# Substitutions in an antibody Fv against Protein GVQW3-like

The target was Protein GVQW3-like, from Ecdysozoa: MDKIEHRAVIKYLNLKGLTPKAIHEDMSATLGESAPSYATVKNWVAEFKRGRETIQDEARSGRPSTAPLINSKKKL

The starting Fv, numbered sequentially along each chain, was: VH: DVQLQESGPSLVKPSQTLSLTCSVTGDSVSTDLWSWIRKFPGNRLEYMGYVLDPSVRHYNPSLKSRISITRDTSKNQYYLDLNSVTTEDTATYYCANDDLEYWGQGTLVTVSA VL: DIVLTQSPATLSVTPGNSVSLSCRASQSVNSFLHWYQQKSHESPRLLIKAASERASGIPSRFSGSGSGTDFTLSINSVETEDFGMYFCQQSFKNNHTFGGGTKLEIK

The two are predicted to dock like this:
Amino acid sequence: MDKIEHRAVIKYLNLKGLTPKAIHEDMSATLGESAPSYATVKNWVAEFKRGRETIQDEARSGRPSTAPLINSKKKL
Amino acid sequence: DVQLQESGPSLVKPSQTLSLTCSVTGDSVSTDLWSWIRKFPGNRLEYMGYVLDPSVRHYNPSLKSRISITRDTSKNQYYLDLNSVTTEDTATYYCANDDLEYWGQGTLVTVSA
Amino acid sequence: DIVLTQSPATLSVTPGNSVSLSCRASQSVNSFLHWYQQKSHESPRLLIKAASERASGIPSRFSGSGSGTDFTLSINSVETEDFGMYFCQQSFKNNHTFGGGTKLEIK
Repeated sequence: MDKIEHRAVIKYLNLKGLTPKAIHEDMSATLGESAPSYATVKNWVAEFKRGRETIQDEARSGRPSTAPLINSKKKL
Repeated sequence: DVQLQESGPSLVKPSQTLSLTCSVTGDSVSTDLWSWIRKFPGNRLEYMGYVLDPSVRHYNPSLKSRISITRDTSKNQYYLDLNSVTTEDTATYYCANDDLEYWGQGTLVTVSA
Repeated sequence: DIVLTQSPATLSVTPGNSVSLSCRASQSVNSFLHWYQQKSHESPRLLIKAASERASGIPSRFSGSGSGTDFTLSINSVETEDFGMYFCQQSFKNNHTFGGGTKLEIK
């Protein structure tokens, strides 16, 4: 599973309300050594909670993110 | 060793804002989740929420419109603000680290006219 | 919210005897279930983390078991210092919840 697929799973489990530790344990149980680290999970959860909508690498794509409204509405 | 200590008023009037400070030593508030928990008369514990970094919060849905948890990394402190309190908010308030292993001593806050 | 139901509400025991305390979750919390002791006028003390792992400095007479929805705290040979309140807590979901507690008292 590549890192973009990891981010999609992290995004989904965060929307379900799982803690970063619960997400990391779930992915580790399924993916074993190919699972993302706890630090990676924490960082992506923080990004998604700040309203990031994309899973692509923005630093290499010119950073188009301007309006994370969908995620903000779901958190209310 | 990680140590946490709550501070703030012990008496708050209804409709006012309850404001508490947690001072942390032995760890940095910038590195993990930092929590507030309260214990009501009758031994019921309620998780109130956490702060993870300057912009990331989780609040108990029952408190969502009234609660704010913030931090100041330069003072190594984090804060609870609970708006529009009633007598039902009378409780002992605790701060705690991410995995709730280290707790403050707790501070009793009474809400009465 | 995930509701944690503890039973019994009160457990009377003679020191030296063994007891088990129950915590049941309304939905699976995997192993993200933790046990705390709280004595009068003290802060909660973490006993067991992640269902079965004793916290640092906790005597071996305390043990935890279970996963999913059914969890047990066991205390072998209860000592007089063990009397007080016991709470379970889940950290599977961000909205962490606590059980209602079990009071362990001298018989």

Every structure here was predicted, and every binding outcome was inferred from those structures rather than measured.

Round 1. The binder with T to S at heavy position 31 was predicted to be comparable to the starting design, which stayed as the reference. Neither side chain made a lasting target contact from this spot in CDR-H1, so the threonine methyl group probably contributed little.

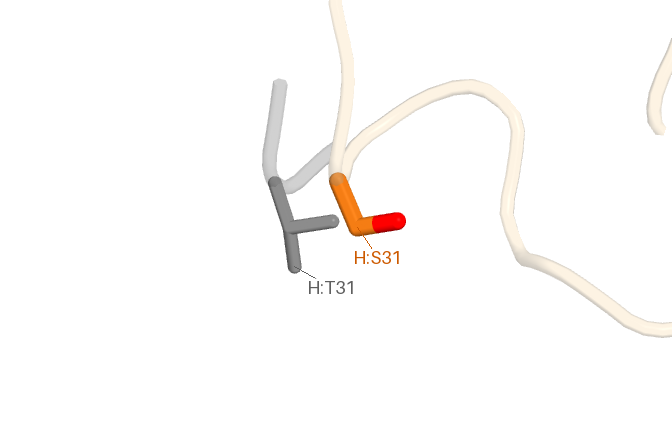
Heavy T31S, with no target residue near enough to draw; close-ups show old side chains in gray, new ones in orange and target residues in blue. Each close-up shows one of several predicted models, with close polar atoms joined by dashes; the text goes by what most predictions agree on, which may be fewer bonds.

Round 2. After D to R at heavy position 53, S to N at heavy 55, F to Y at light 92 and K to L at light 93, the modelled binder held the target about as tightly as the reference did. In CDR-H2, heavy 53 exchanged a salt bridge with target R50 for a hydrogen bond to target N43, while heavy 55 still only grazed R50. In CDR-L3, light Y92 kept the phenylalanine's contacts, and light L93 lay against target L18. Gains and losses may have cancelled, and nothing was kept.

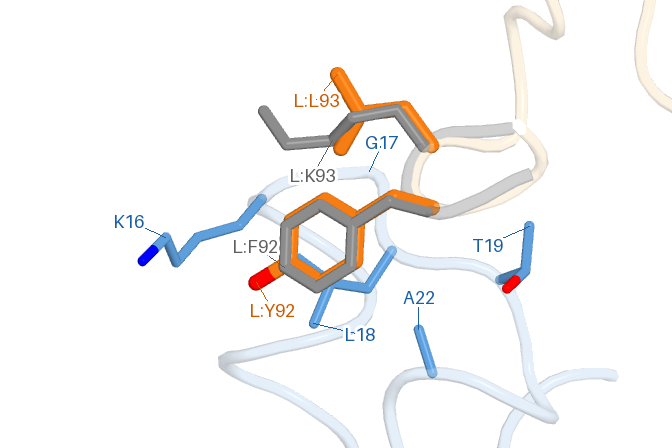
Light F92Y and K93L beside target G17, L18, T19 and A22.

Round 3. With K to L at light position 93 engineered in alone, the target was predicted to find the binder a tighter partner. The lysine had rested against target G17 and L18. Leucine touched only L18, and neighboring light N94 gained a hydrogen bond to that residue's backbone. A nonpolar side chain plausibly suited the target leucine better and helped CDR-L3 settle. This design became the reference.

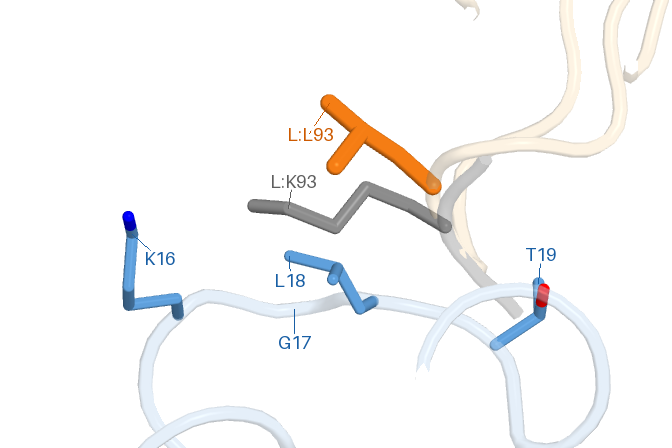
Light K93L beside target K16, G17, L18 and T19.

Round 4. Changing L to W at heavy position 33 greatly stabilized the predicted complex. The CDR-H1 leucine had made no consistent contact, whereas tryptophan packed against target P20 and K42. The binder shifted, and heavy D98 in CDR-H3 gained a salt bridge with target K42. The broad indole probably filled a gap, covering the proline ring and the nonpolar stem of the lysine. The substitution was carried forward.

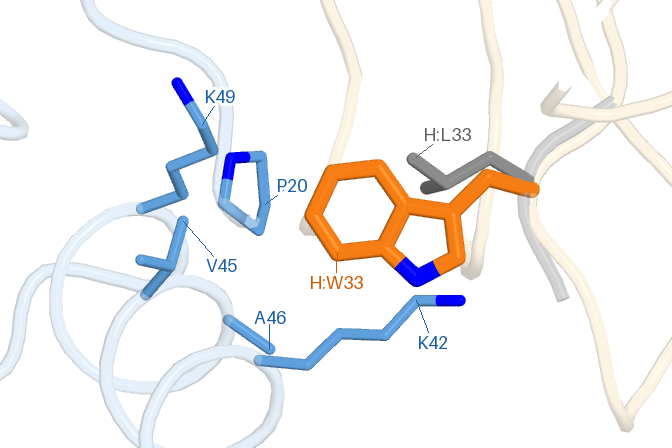
Heavy L33W near target P20, K42, V45 and A46, with the old binder laid onto the new pose.

Round 5. The binder with W to I at heavy position 33, D to E at heavy 99 and S to R at light 91 was predicted to be a far weaker hit than the reference. Previously, heavy W33 had covered target P20 and K42, heavy D99 had paired with target K21, and the light S91 backbone had hydrogen-bonded to target T19. The variant could not be placed reliably, so its contacts offered no explanation. Losing the indole and crowding CDR-L3 with arginine were both possible causes. The reference stood.

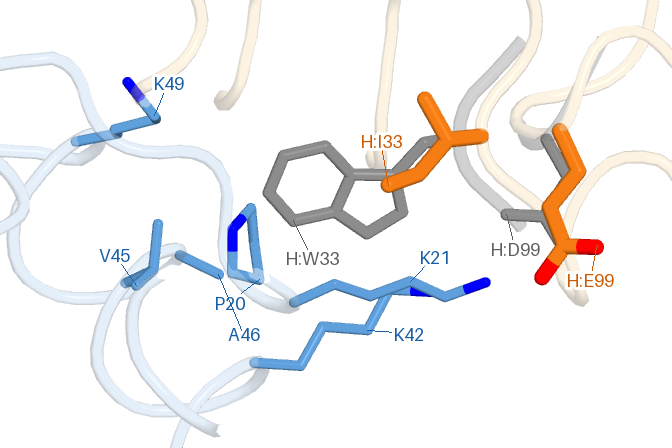
Heavy W33I and D99E near target P20, K21 and K42, with the variant laid onto the earlier pose.

Round 6. After T to D at heavy position 31, the binder was expected to hold on about as tightly as the reference. Like threonine and serine, aspartate found no regular partner on the target, so its charge apparently went unused. It was not retained.

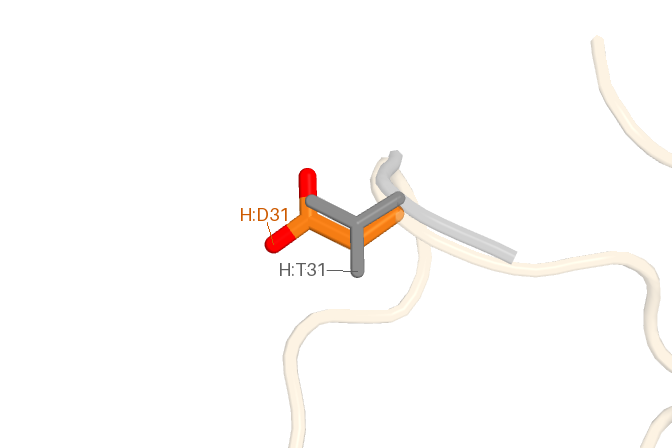
Heavy T31D, with no target residue close enough to be shown.

Round 7. With W to I at heavy position 33, P to G at heavy 54 and S to N at heavy 55, the binder became a much looser partner in the prediction. Heavy I33 lacked the tryptophan's packing against target P20 and K42, and the pose moved. Heavy 54 had no lasting contact in either form, and heavy 55 lost its faint touch on target K49 and R50. The missing indole was the likeliest cause, although glycine may also have loosened CDR-H2. The set was dropped.

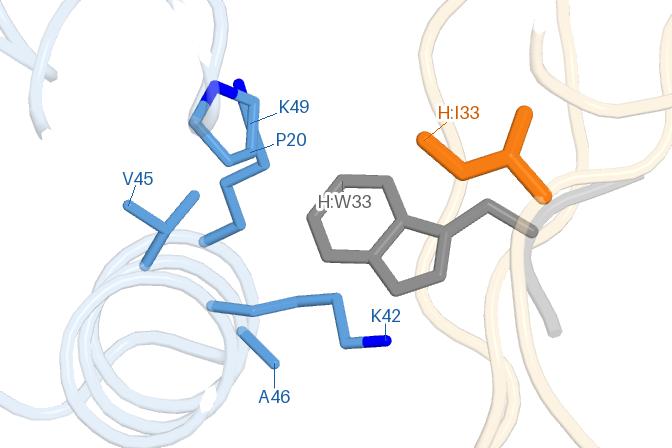
Heavy W33I beside target P20, K42, V45 and A46.

Round 8. Changing L to F at heavy position 52, D to E at heavy 99, F to Y at light 92 and N to K at light 94 destabilized the modelled complex. Heavy F52 remained marginal, heavy E99 kept the salt bridge with target K21, and light Y92 kept its packing but lost some backbone hydrogen bonding to target T19. Light K94 reached target N14 but gave up the asparagine's side-chain hydrogen bonds to the target G17 and L18 backbone. Its positive charge near target K49 may have hurt, though this was not isolated. Nothing was carried forward.

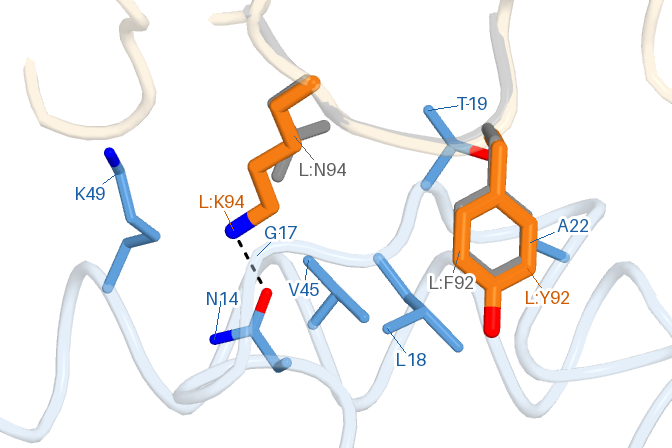
Light N94K and F92Y among target N14, G17, L18, T19 and K49.

Round 9. The binder with S to N at heavy position 55 was a comparable hit by prediction. Both small polar side chains only skimmed target K49 and R50, suggesting that this edge of CDR-H2 contributed little. The reference kept its serine.

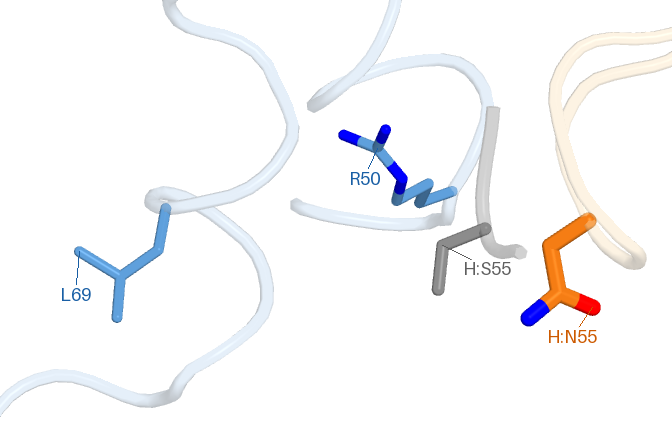
Heavy S55N beside target R50 and L69.

Round 10. After W to L at heavy position 33, D to E at heavy 98 and H to Q at light 96, the binder was predicted to hold on more loosely than the reference. Heavy L33 reached target P20 but not K42, heavy E98 kept the K42 salt bridge and added contact with target Y38, and light 96 stayed peripheral. The binder shifted, bringing heavy P54 against target R50 but breaking the heavy D53 salt bridge to R50 and the light N30 hydrogen bond to target E25. Given round 4, removing the tryptophan probably outweighed any gains. The reference was unchanged.

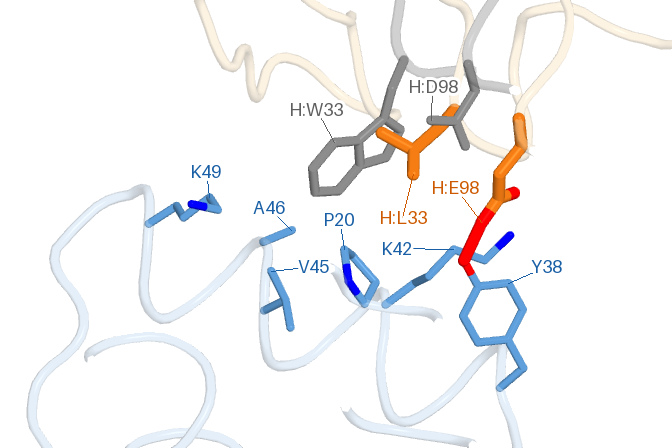
Heavy D98E and W33L near target P20, Y38 and K42.

Round 11. With S to T at heavy position 55, F to S at light 92 and L to V at light 93, the target was expected to find the binder a far looser partner. Light F92 had covered target L18 and A22, with light L93 also against L18, while heavy S55 had hardly engaged. No dependable pose emerged to explain the result, but shrinking both CDR-L3 side chains plausibly uncovered this nonpolar patch. The variant was set aside.

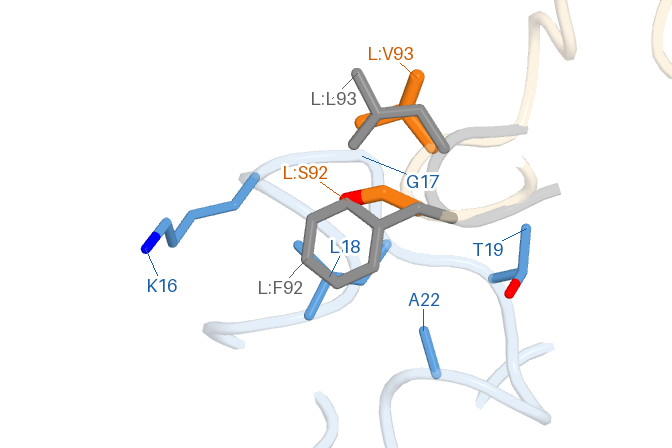
Light F92S and L93V beside target L18, T19 and A22.

Round 12. Changing D to L at heavy position 32, L to R at heavy 52, S to L at heavy 55 and L to Y at light 93 destabilized the computed complex. Target K42 lost its salt bridges with heavy D32 and D98, and heavy R52 brought a positive charge close to target R50. New packing by heavy L55 on target R50 and light Y93 on target G17 apparently did not offset the poorer charge pairing. None of these was kept.

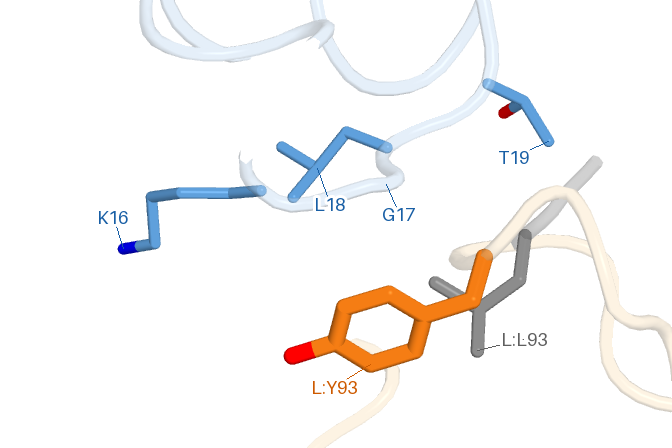
Light L93Y beside target K16, G17, L18 and T19.

Round 13. The binder with Y to R at heavy position 50, R to Y at heavy 57 and F to R at light 92 was a weaker predicted hit than the reference. Light R92 still paired backbones with target T19 but no longer covered target L18 and A22. Both new CDR-H2 residues made only glancing contacts. In the altered pose, heavy W33 left target P20 and K42, and heavy D32 lost its salt bridge. Lost packing on either chain could have been responsible, and the reference stood.

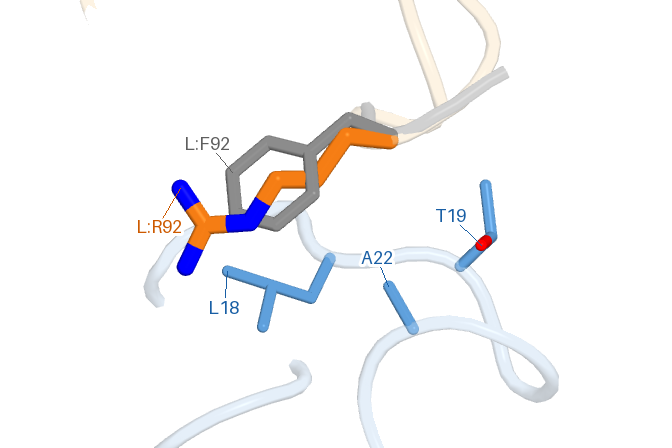
Light F92R beside target L18, T19 and A22.

Round 14. After D to G at heavy position 32, F to Y at light 92 and N to E at light 94, the modelled binder held on more tightly than the reference did. Light E94 kept the backbone pairing with target G17 and traded the asparagine's other contacts for a salt bridge with target K49. That lysine also gained a hydrogen bond with heavy Y50 and packing from heavy L52, while light Y92 still covered target L18 and A22. Heavy G32 gave up the salt bridge to target K42, and heavy D53 swapped its bridge to target R50 for a backbone hydrogen bond. Engaging K49 may have outweighed these losses, though no substitution was tested alone. All three entered the reference.

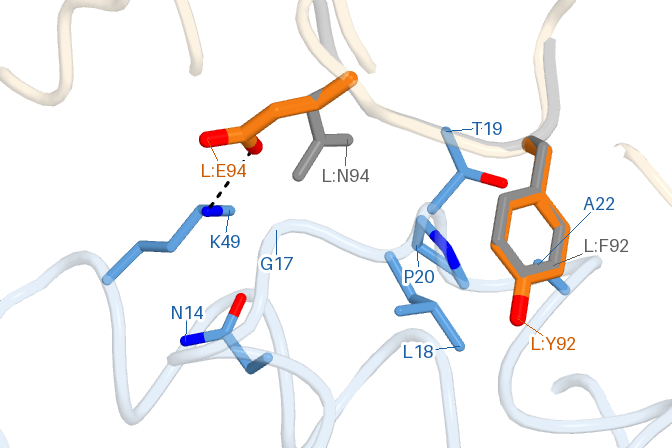
Light F92Y and N94E among target G17, L18, T19, A22 and K49.

Round 15. With S to A at heavy position 30, D to E at heavy 98, N to S at light 30 and F to L at light 32, the binder was predicted to be a tighter partner. Heavy 30 remained out of contact, and heavy E98 preserved the salt bridge with target K42. In CDR-L1, light S30 still hydrogen-bonded to target E25, and light L32 still lay against target K21, A22 and E25. Light Y92 gained a backbone hydrogen bond to target T19, but the contacts otherwise did little to explain the improvement. All four were kept.

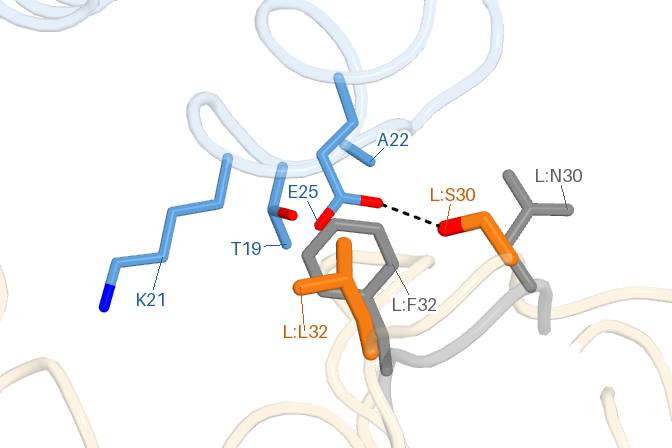
Light F32L and N30S beside target T19, K21, A22 and E25.

The round 15 design was the best overall, predicted to bind far better than the start. It carried heavy S30A, D32G, L33W and D98E, with light N30S, F32L, F92Y, K93L and N94E.

Its sequence was: VH: DVQLQESGPSLVKPSQTLSLTCSVTGDSVATGWWSWIRKFPGNRLEYMGYVLDPSVRHYNPSLKSRISITRDTSKNQYYLDLNSVTTEDTATYYCANEDLEYWGQGTLVTVSA VL: DIVLTQSPATLSVTPGNSVSLSCRASQSVSSLLHWYQQKSHESPRLLIKAASERASGIPSRFSGSGSGTDFTLSINSVETEDFGMYFCQQSYLENHTFGGGTKLEIK

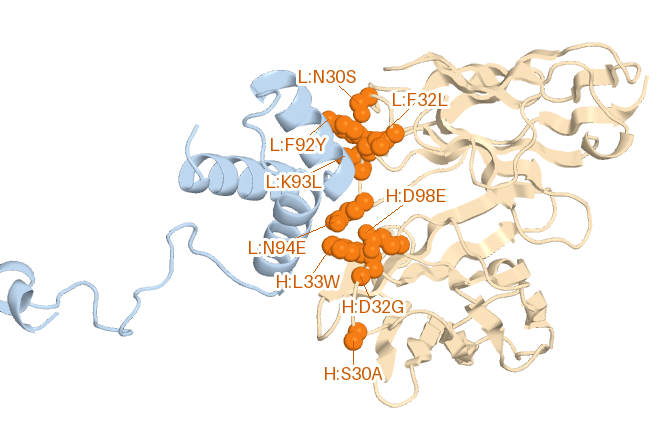
The final complex, with the target in pale blue, the binder in pale orange and side chains that differ from the start as orange spheres.

The predictions most clearly favored tryptophan at heavy 33, against target P20 and K42. They also favored an aromatic ring at light 92 and leucine at light 93 around target L18, with the CDR-L3 backbone paired to target G17 and T19. The best design met target K42, K21 and K49 with acidic side chains at heavy 98, heavy 99 and light 94, respectively. Nonpolar residues at light 32, heavy 52 and heavy 56 lay against the target helices, heavy Y50 hydrogen-bonded to target K49, and small polar residues at light 30 and 31 met target E25.

Single substitutions at heavy 31 and 55 made little predicted difference. The disfavored designs shrank heavy 33, removed the ring at light 92, or added positive charge at heavy 50, heavy 52, light 91 or light 94 facing this basic surface, although each such change came with others.